Shaping a nanobody against an archaeal flavodoxin

The target was a flavodoxin from the TACK group of archaea. Its site combined helical residues with a short strand and neighbouring loops.

Target sequence: MDVLKKLVAFYSLTGNTRFVAEKIAEQLNADLCEVTDKNHKKGKTLFLKGGYASIRQKLTEIEVTKPINDYDLVIVGSPVWAGKIAPAIRTFLATNDFSDKQVAFFVTVGGNKTKKTFENIKKTIEAKPTVKGLAITKPLDNQKETQEQVVEWCRQLKNE

Starting nanobody sequence: QVQLQESGGGSVQAGGSLTLSCAASGYTSSRGISGWFRQAPGKENEGVAAILASGGSTTYADSVKGRFTISRDNAKDTVYLRMNSLKPEDTAIYYCASIFINTRSLGLAKYWGQGTQVTVSS

Modelled complex:
């Protein structure tokens, strides 16, 4: 029958999130999807001033390297800045329907707490992640520890 | 080519109700953010309500909270705006809009309908 198709979608500015995304993709034999932020200085989103008052998150122009349509598992990764995921990933989550997919999340941090970040992601997509979200501190500065964390986390994903 | 088609507008007395519909058609099956804007004569567009791609997260302008409800029927690719307790200040042209990832261009695509008139008399 059909082989499960896996995708790691990520945004990375400094390479930290890309490093983790690539390690996850190696462990799971997953494809990579880079989400890029196409210069949000153009600046307006459809809902910036009206119906988004209670959400209070800005969207940005994005481009992706692959659509999510044909994948069964989508893993989404973002840096966390000031307790929030990158605008590009916020937009990616808001504009895709994950209801027929398994999902999992990882973030890269400089030391920030991530509990609220994962709660906000869960609300945005209304999907239950297959495992607890992965938070990795400064992965480029801690490559051995990062690899160990990724291997263990991916083992948990495979058992689900 | 995605097209959005509004329906359900009309005239109603204050306190009445209307339900607007926005049917989407086109080639892709991807669902994105859907929402409603309105424009009263001489005023700028105001966002009224939005529903995110997953369908669970909704938001409303303060002026319509408790009176308007946005919902989506995924089987029909249709978004609804149920408007209760209508006031004369709700008089406007109502537009539906959608934002999603286009699977061919791989960027955000944004579409608007032509609008439907809602008139609320005293």
């Amino acid at each position: 029958m059909d082989v499960l198709k896996k995708l790691v979608a990520f945004y990375s500015l400094t390479g930290n999130t890309r490093f983790v995304a690539e390690k996850i993709a190696e462990q799971l034999n997953a494809d990579l999807c880079e989400v890029t932020d196409k210069n949000h200085k153009k600046g307006k989103t459809l809902f910036l001033k009206g119906g988004y008052a209670s959400i209070r998150q800005k969207l940005t122009e994005i481009e992706v390297t692959k659509p999510i349509n044909d994948y069964d598992l989508v893993i989404v990764g973002s840096p966390v800045w000031a307790g929030k995921i990158a605008p590009a990933i916020r937009t990616f989550l808001a504009t895709n329907d994950f209801s027929d997919k398994q999902v999992a999340f990882f973030v890269t941090v400089g030391g920030n707490k991530t509990k609220k970040t994962f709660e906000n992601i869960k609300k945005t997509i209304e999907a239950k992640p297959t495992v607890k979200g992965l938070a990795i501190t400064k992965p480029l500065d801690n490559q051995k520890e990062t690899q160990e964390q990724v291997v263990e986390w991916c083992r948990q994903l495979k058992n689900e | 080519q995605v097209q959005l088609q509004e329906s359900g507008g009309g005239s109603v007395q204050a306190g009445g109700s209307l339900t607007l519909s926005c049917a989407a058609s086109g080639y892709t099956s991807s669902r994105g953010i859907s929402g409603w804007f309105r424009q009263a004569p001489g005023k700028e567009n105001e966002g009224v309500a939005a529903i995110l791609a997953s369908g669970g997260s909704t938001t409303y302008a303060d002026s319509v909270k408790g009176r308007f409800t946005i919902s989506r029927d995924n089987a029909k690719d249709t978004v609804y705006l149920r408007m209760n307790s209508l006031k004369p200040e709700d008089t406007a042209i109502y537009y539906c809009a959608s934002i999603f990832i286009n699977t061919r261009s791989l960027g955000l695509a944004k579409y608007w309908g032509q609008g439907t008139q809602v008139t609320v008399s005293s």

All structures and outcomes here were computed rather than measured, so every statement about binding is a prediction drawn from a modelled interface. Residues are numbered sequentially along each chain, without an antibody numbering scheme.

At the start, the nanobody's CDR2 loop lay near target Tyr52, Ala94 and Glu126, while CDR3 followed the target from Glu61 to Pro67. Each design changed the binder and was compared with the reference, the best design up to that point.

The first design changed Ala53 to Tyr in CDR2 and Phe100 to Tyr in CDR3, and the modelled interaction stayed about the same. Tyr53 reached target Asp97 but gave up alanine's backbone hydrogen bond with target Ala94. Either ring at binder position 100 only grazed target Thr95. The starting design remained the reference.

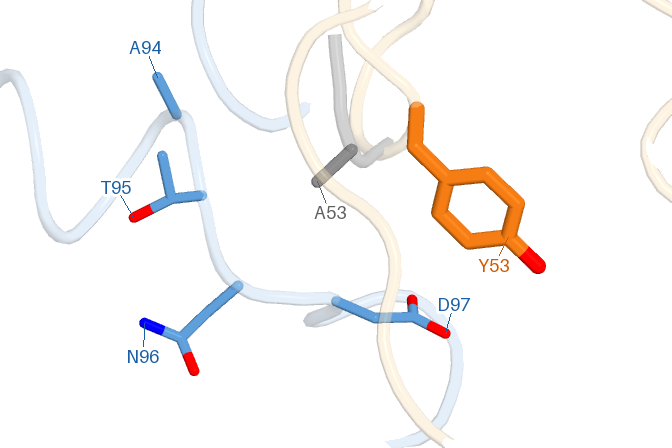
Ala53 to Tyr near target Ala94 to Asp97, with the old side chain gray, the new one orange and target residues blue. Only one of the repeated predictions is pictured each time, with dashes for its possible hydrogen bonds; some don't hold up in repeat predictions, and the text doesn't count them.

Changing Gly55 to Trp in CDR2 and Ala97 to Leu in CDR3 was predicted to improve binding. Glycine had hardly reached target Glu126, whereas tryptophan lay against target Phe98, Glu126, Ala127 and Lys128. The pose shifted, and Leu97 kept no steady contact where alanine had touched target Leu46. The broad indole ring was the likelier contributor, though the changes were not separated. Both entered the reference.

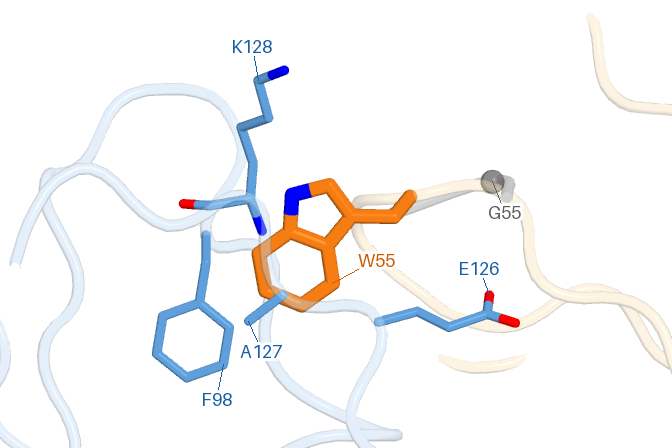
Gly55 to Trp by target Phe98, Glu126, Ala127 and Lys128, with the old binder laid onto the new pose.

With Ala53 to Arg and Thr59 to Gly, both in CDR2, the modelled interaction got weaker. Arginine lost the backbone hydrogen bond with target Ala94 and found no stable partner, while glycine lacked the side chain that had rested on target Ile55. Either loss could have mattered, and the pair was dropped.

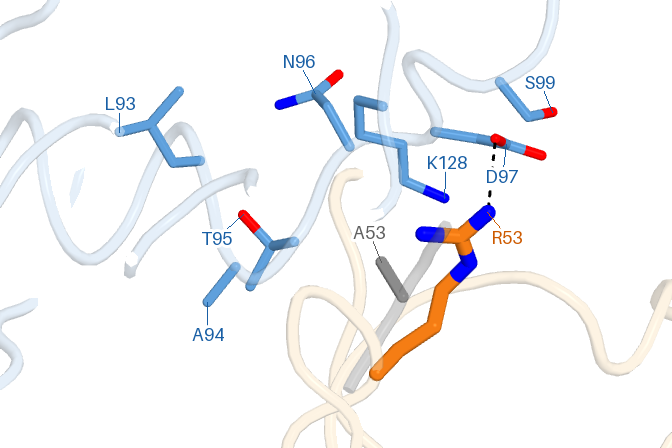
Ala53 to Arg near target Leu93 to Asp97.

Trp55 to Glu, alone, was expected to reduce affinity. The ring's broad contact dwindled to a brush with target Ile125 and Glu126. A carboxylate probably suited this partly nonpolar patch poorly, particularly beside another acid. Tryptophan stayed.

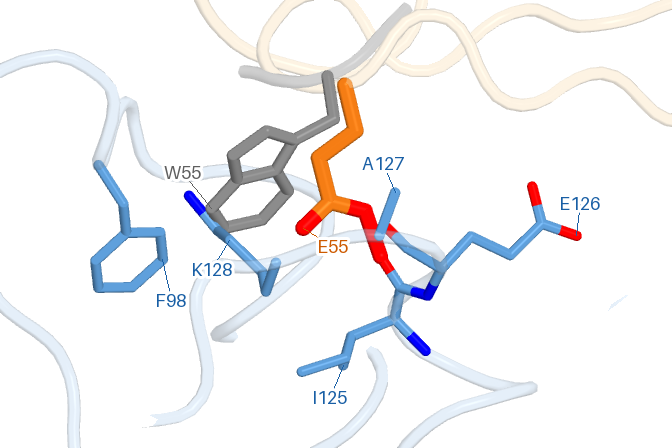
Trp55 to Glu among target Phe98, Ile125, Glu126, Ala127 and Lys128.

Leu52 to Ile in CDR2 was predicted to improve binding. Both isomers touched target Ala94, so the local contact did not explain the result. Nearby, however, binder Trp55 gained a hydrogen bond to the backbone of target Leu93 and reached target Val103. Isoleucine branches closer to the backbone, which may have reseated the loop. This design became the reference.

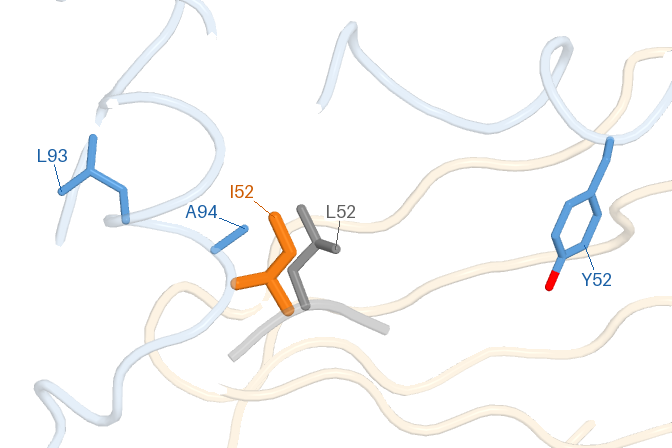
Leu52 to Ile beside target Tyr52, Leu93 and Ala94.

Changing Ile101 to Thr in CDR3 left predicted binding essentially unchanged. Threonine kept the backbone hydrogen bond with target Thr95 and added hydrogen bonds to target Thr95 and Asn96, but lost contact with target Ile62 and Val64. Polar gains apparently balanced nonpolar losses, and the reference stood.

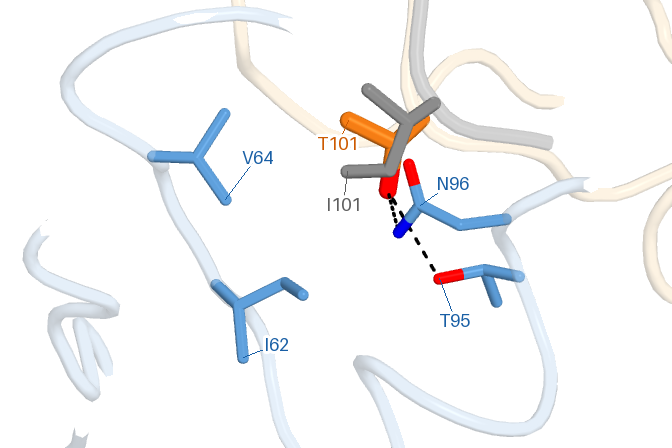
Ile101 to Thr near target Ile62, Val64, Thr95 and Asn96.

Gly35 to Ile in CDR1, together with Ile101 to Met, was expected to enhance affinity. Isoleucine met the ring of target Tyr52, where glycine had made no lasting contact. Methionine preserved the contacts with target Ile62, Val64 and Asn96 and the backbone bond with target Thr95. The framework also engaged, as binder Gly47 formed a backbone hydrogen bond with target Gly51. Neither change could be credited alone, and both were carried forward.

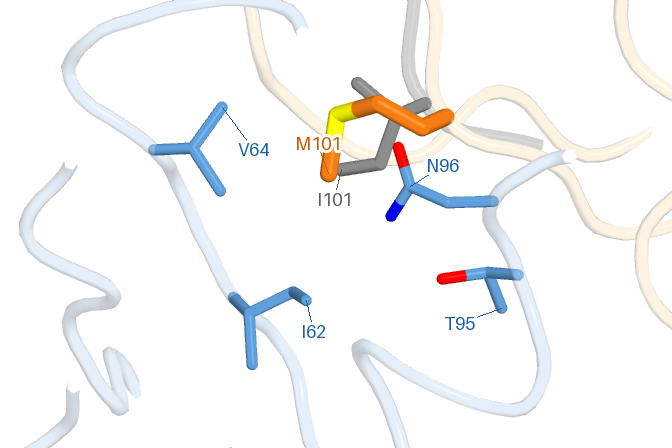
Ile101 to Met near target Ile62, Val64, Thr95 and Asn96.

The modelled interaction weakened with Ile33 to Tyr in CDR1 and Thr59 to Val. Tyrosine added a hydrogen bond to target Gln57 but lost isoleucine's backbone bond with target Ala94. Valine touched target Ile55 as threonine had. Binder Trp55 and Ser57 also lost hydrogen bonds, suggesting that CDR2 had been disturbed. Neither change was kept.

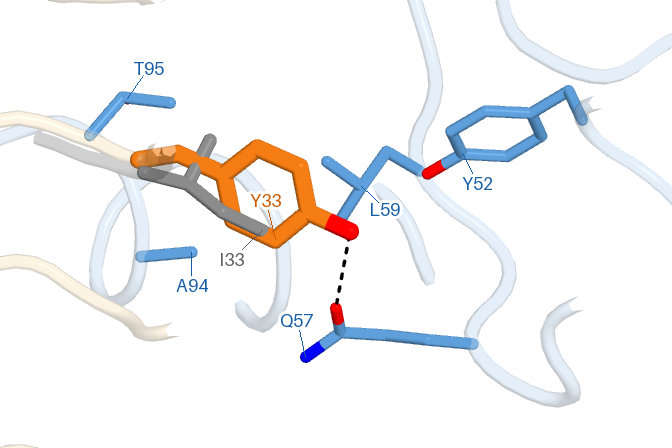
Ile33 to Tyr near target Gln57, Leu59 and Ala94.

Gly107 to Phe and Leu108 to Val, both in CDR3, were predicted to impair binding severely. Phenylalanine gained a firmer contact with target Glu63. Leucine had spanned target Phe47, Glu61, Ile62 and Thr95, but the shorter valine reached only the last two. Lost reach or lost glycine flexibility could have been responsible, and the reference was unchanged.

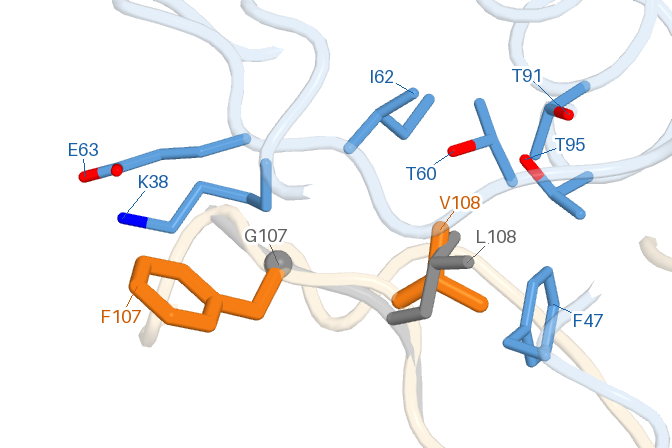
Leu108 to Val and Gly107 to Phe near target Phe47, Ile62, Glu63 and Thr95.

On its own, Leu108 to Glu was expected to reduce affinity. Glutamate made a hydrogen bond to the backbone of target Ile62 but let go of target Phe47 and Thr95. The salt bridge between binder Lys110 and target Glu61 disappeared too. The new acid probably both removed nonpolar contact and repelled Glu61, so leucine was retained.

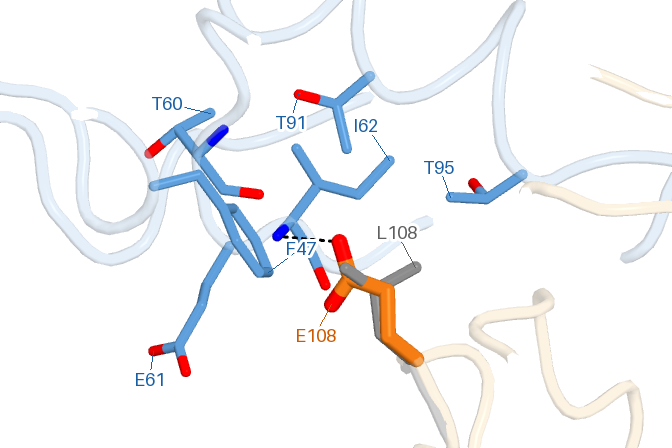
Leu108 to Glu near target Phe47, Glu61, Ile62 and Thr95.

Changing Ile35 to Val and, in CDR3, Thr103 to Trp made the modelled interaction much weaker. Valine, one carbon smaller, no longer reached target Tyr52. Tryptophan touched target Asn69 instead of Pro67, where threonine had sat. Binder Ser54 also lost its hydrogen bonds to the backbone of target Asn96 and Phe98, so the disruption seemed to spread beyond the changed positions. The pair was discarded.

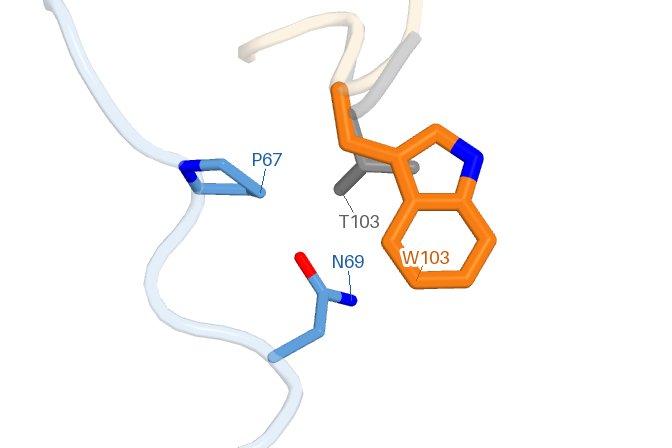
Thr103 to Trp beside target Pro67 and Asn69.

Phe100 to Ser with Leu108 to Phe was expected to reduce affinity sharply. Serine, like the ring before it, scarcely met target Thr95. Phe108 added target Thr60 and Thr91 but lost target Phe47, and the framework bond with target Gly51 vanished. The larger residue may have fitted badly, or Phe100 may have supported the loop from within. The reference held.

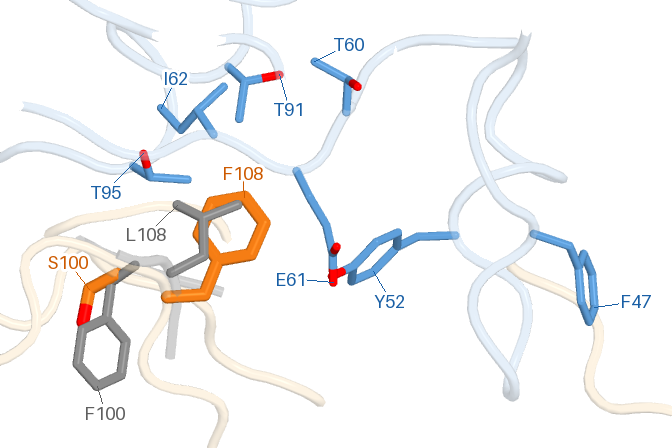
Leu108 to Phe and Phe100 to Ser near target Phe47, Thr60, Ile62, Thr91 and Thr95.

Met101 to Tyr and Leu108 to Asn were predicted to impair binding greatly. The complex could not be modelled reliably, so no new contacts could be read. Both original side chains had touched target Ile62, and replacing them with more polar ones plausibly undermined that region. Neither change was adopted.

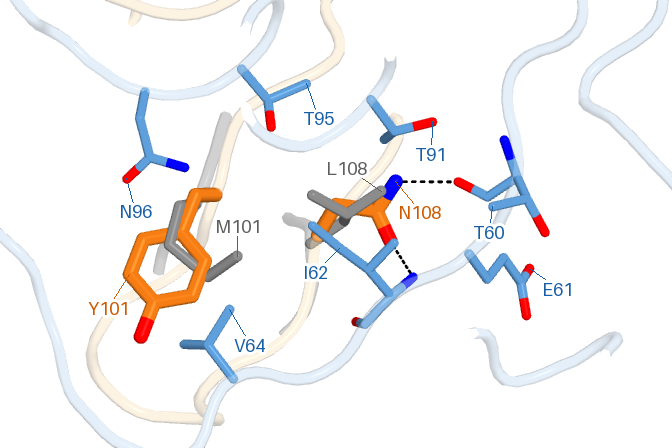
Met101 to Tyr and Leu108 to Asn near target Ile62, Val64, Thr95 and Asn96.

With Ser54 to Gly and Gly56 to Lys in CDR2, the modelled interaction got weaker. Glycine had no hydroxyl to continue serine's hydrogen bonds to the backbone of target Asn96 and Phe98. Lysine only skimmed target Thr124 and Glu126, forming no salt bridge that might have compensated. The reference stayed in place.

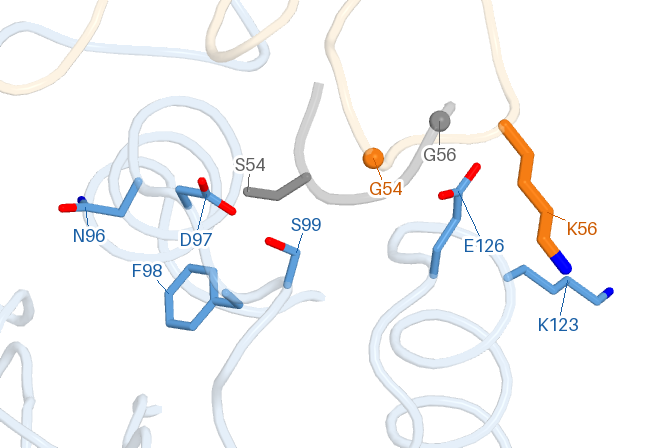
Ser54 to Gly and Gly56 to Lys near target Asn96, Phe98 and Glu126.

Met101 to Phe and Leu106 to Tyr, both in CDR3, were expected to reduce affinity substantially. Phe101 lost target Ile62, while Tyr106 kept leucine's contacts with target Val64 and Pro67 and added target Thr65. These modest differences explained little, but binder Ile33 and Ser54 lost their hydrogen bonds to the target's backbone, hinting that the rings had displaced the binder. Both changes were dropped.

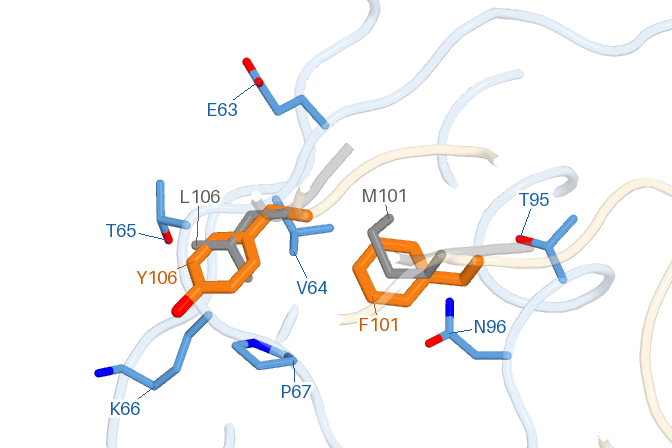
Leu106 to Tyr and Met101 to Phe near target Val64, Thr65, Pro67, Thr95 and Asn96.

The best design overall combined Gly35 to Ile, Leu52 to Ile, Gly55 to Trp, Ala97 to Leu and Ile101 to Met. It was predicted to bind far better than the starting nanobody, with a confidently modelled interface.

Final sequence: QVQLQESGGGSVQAGGSLTLSCAASGYTSSRGISIWFRQAPGKENEGVAAIIASWGSTTYADSVKGRFTISRDNAKDTVYLRMNSLKPEDTAIYYCLSIFMNTRSLGLAKYWGQGTQVTVSS

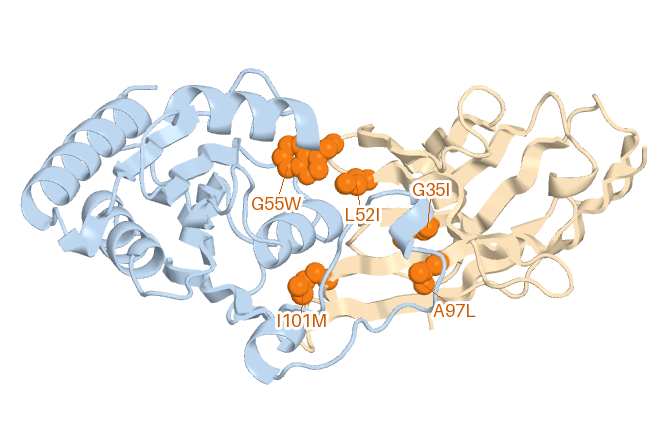
The whole final complex, with the target pale blue, the binder pale orange and side chains differing from the start as orange spheres.

For this target, the predictions favored a large aromatic residue at binder position 55, against target Leu93, Phe98, Val103 and Ile125, supported by isoleucine at binder position 52. They favored leucine at binder position 108, spanning target Phe47 and Ile62. Evidence from paired changes also pointed to binder Ile35 against target Tyr52, a flexible Met101 by target Ile62 and Val64, and a small Ser54 hydroxyl bonding to the target's backbone. The best model held backbone bonds to target Gly51, Val64, Ala94 and Thr95, along with the salt bridge from binder Lys110 to target Glu61. The predictions disfavored acids at binder positions 55 and 108 and, less certainly because those changes came in pairs, new aromatic bulk at binder positions 33, 101, 103 and 106 to 108.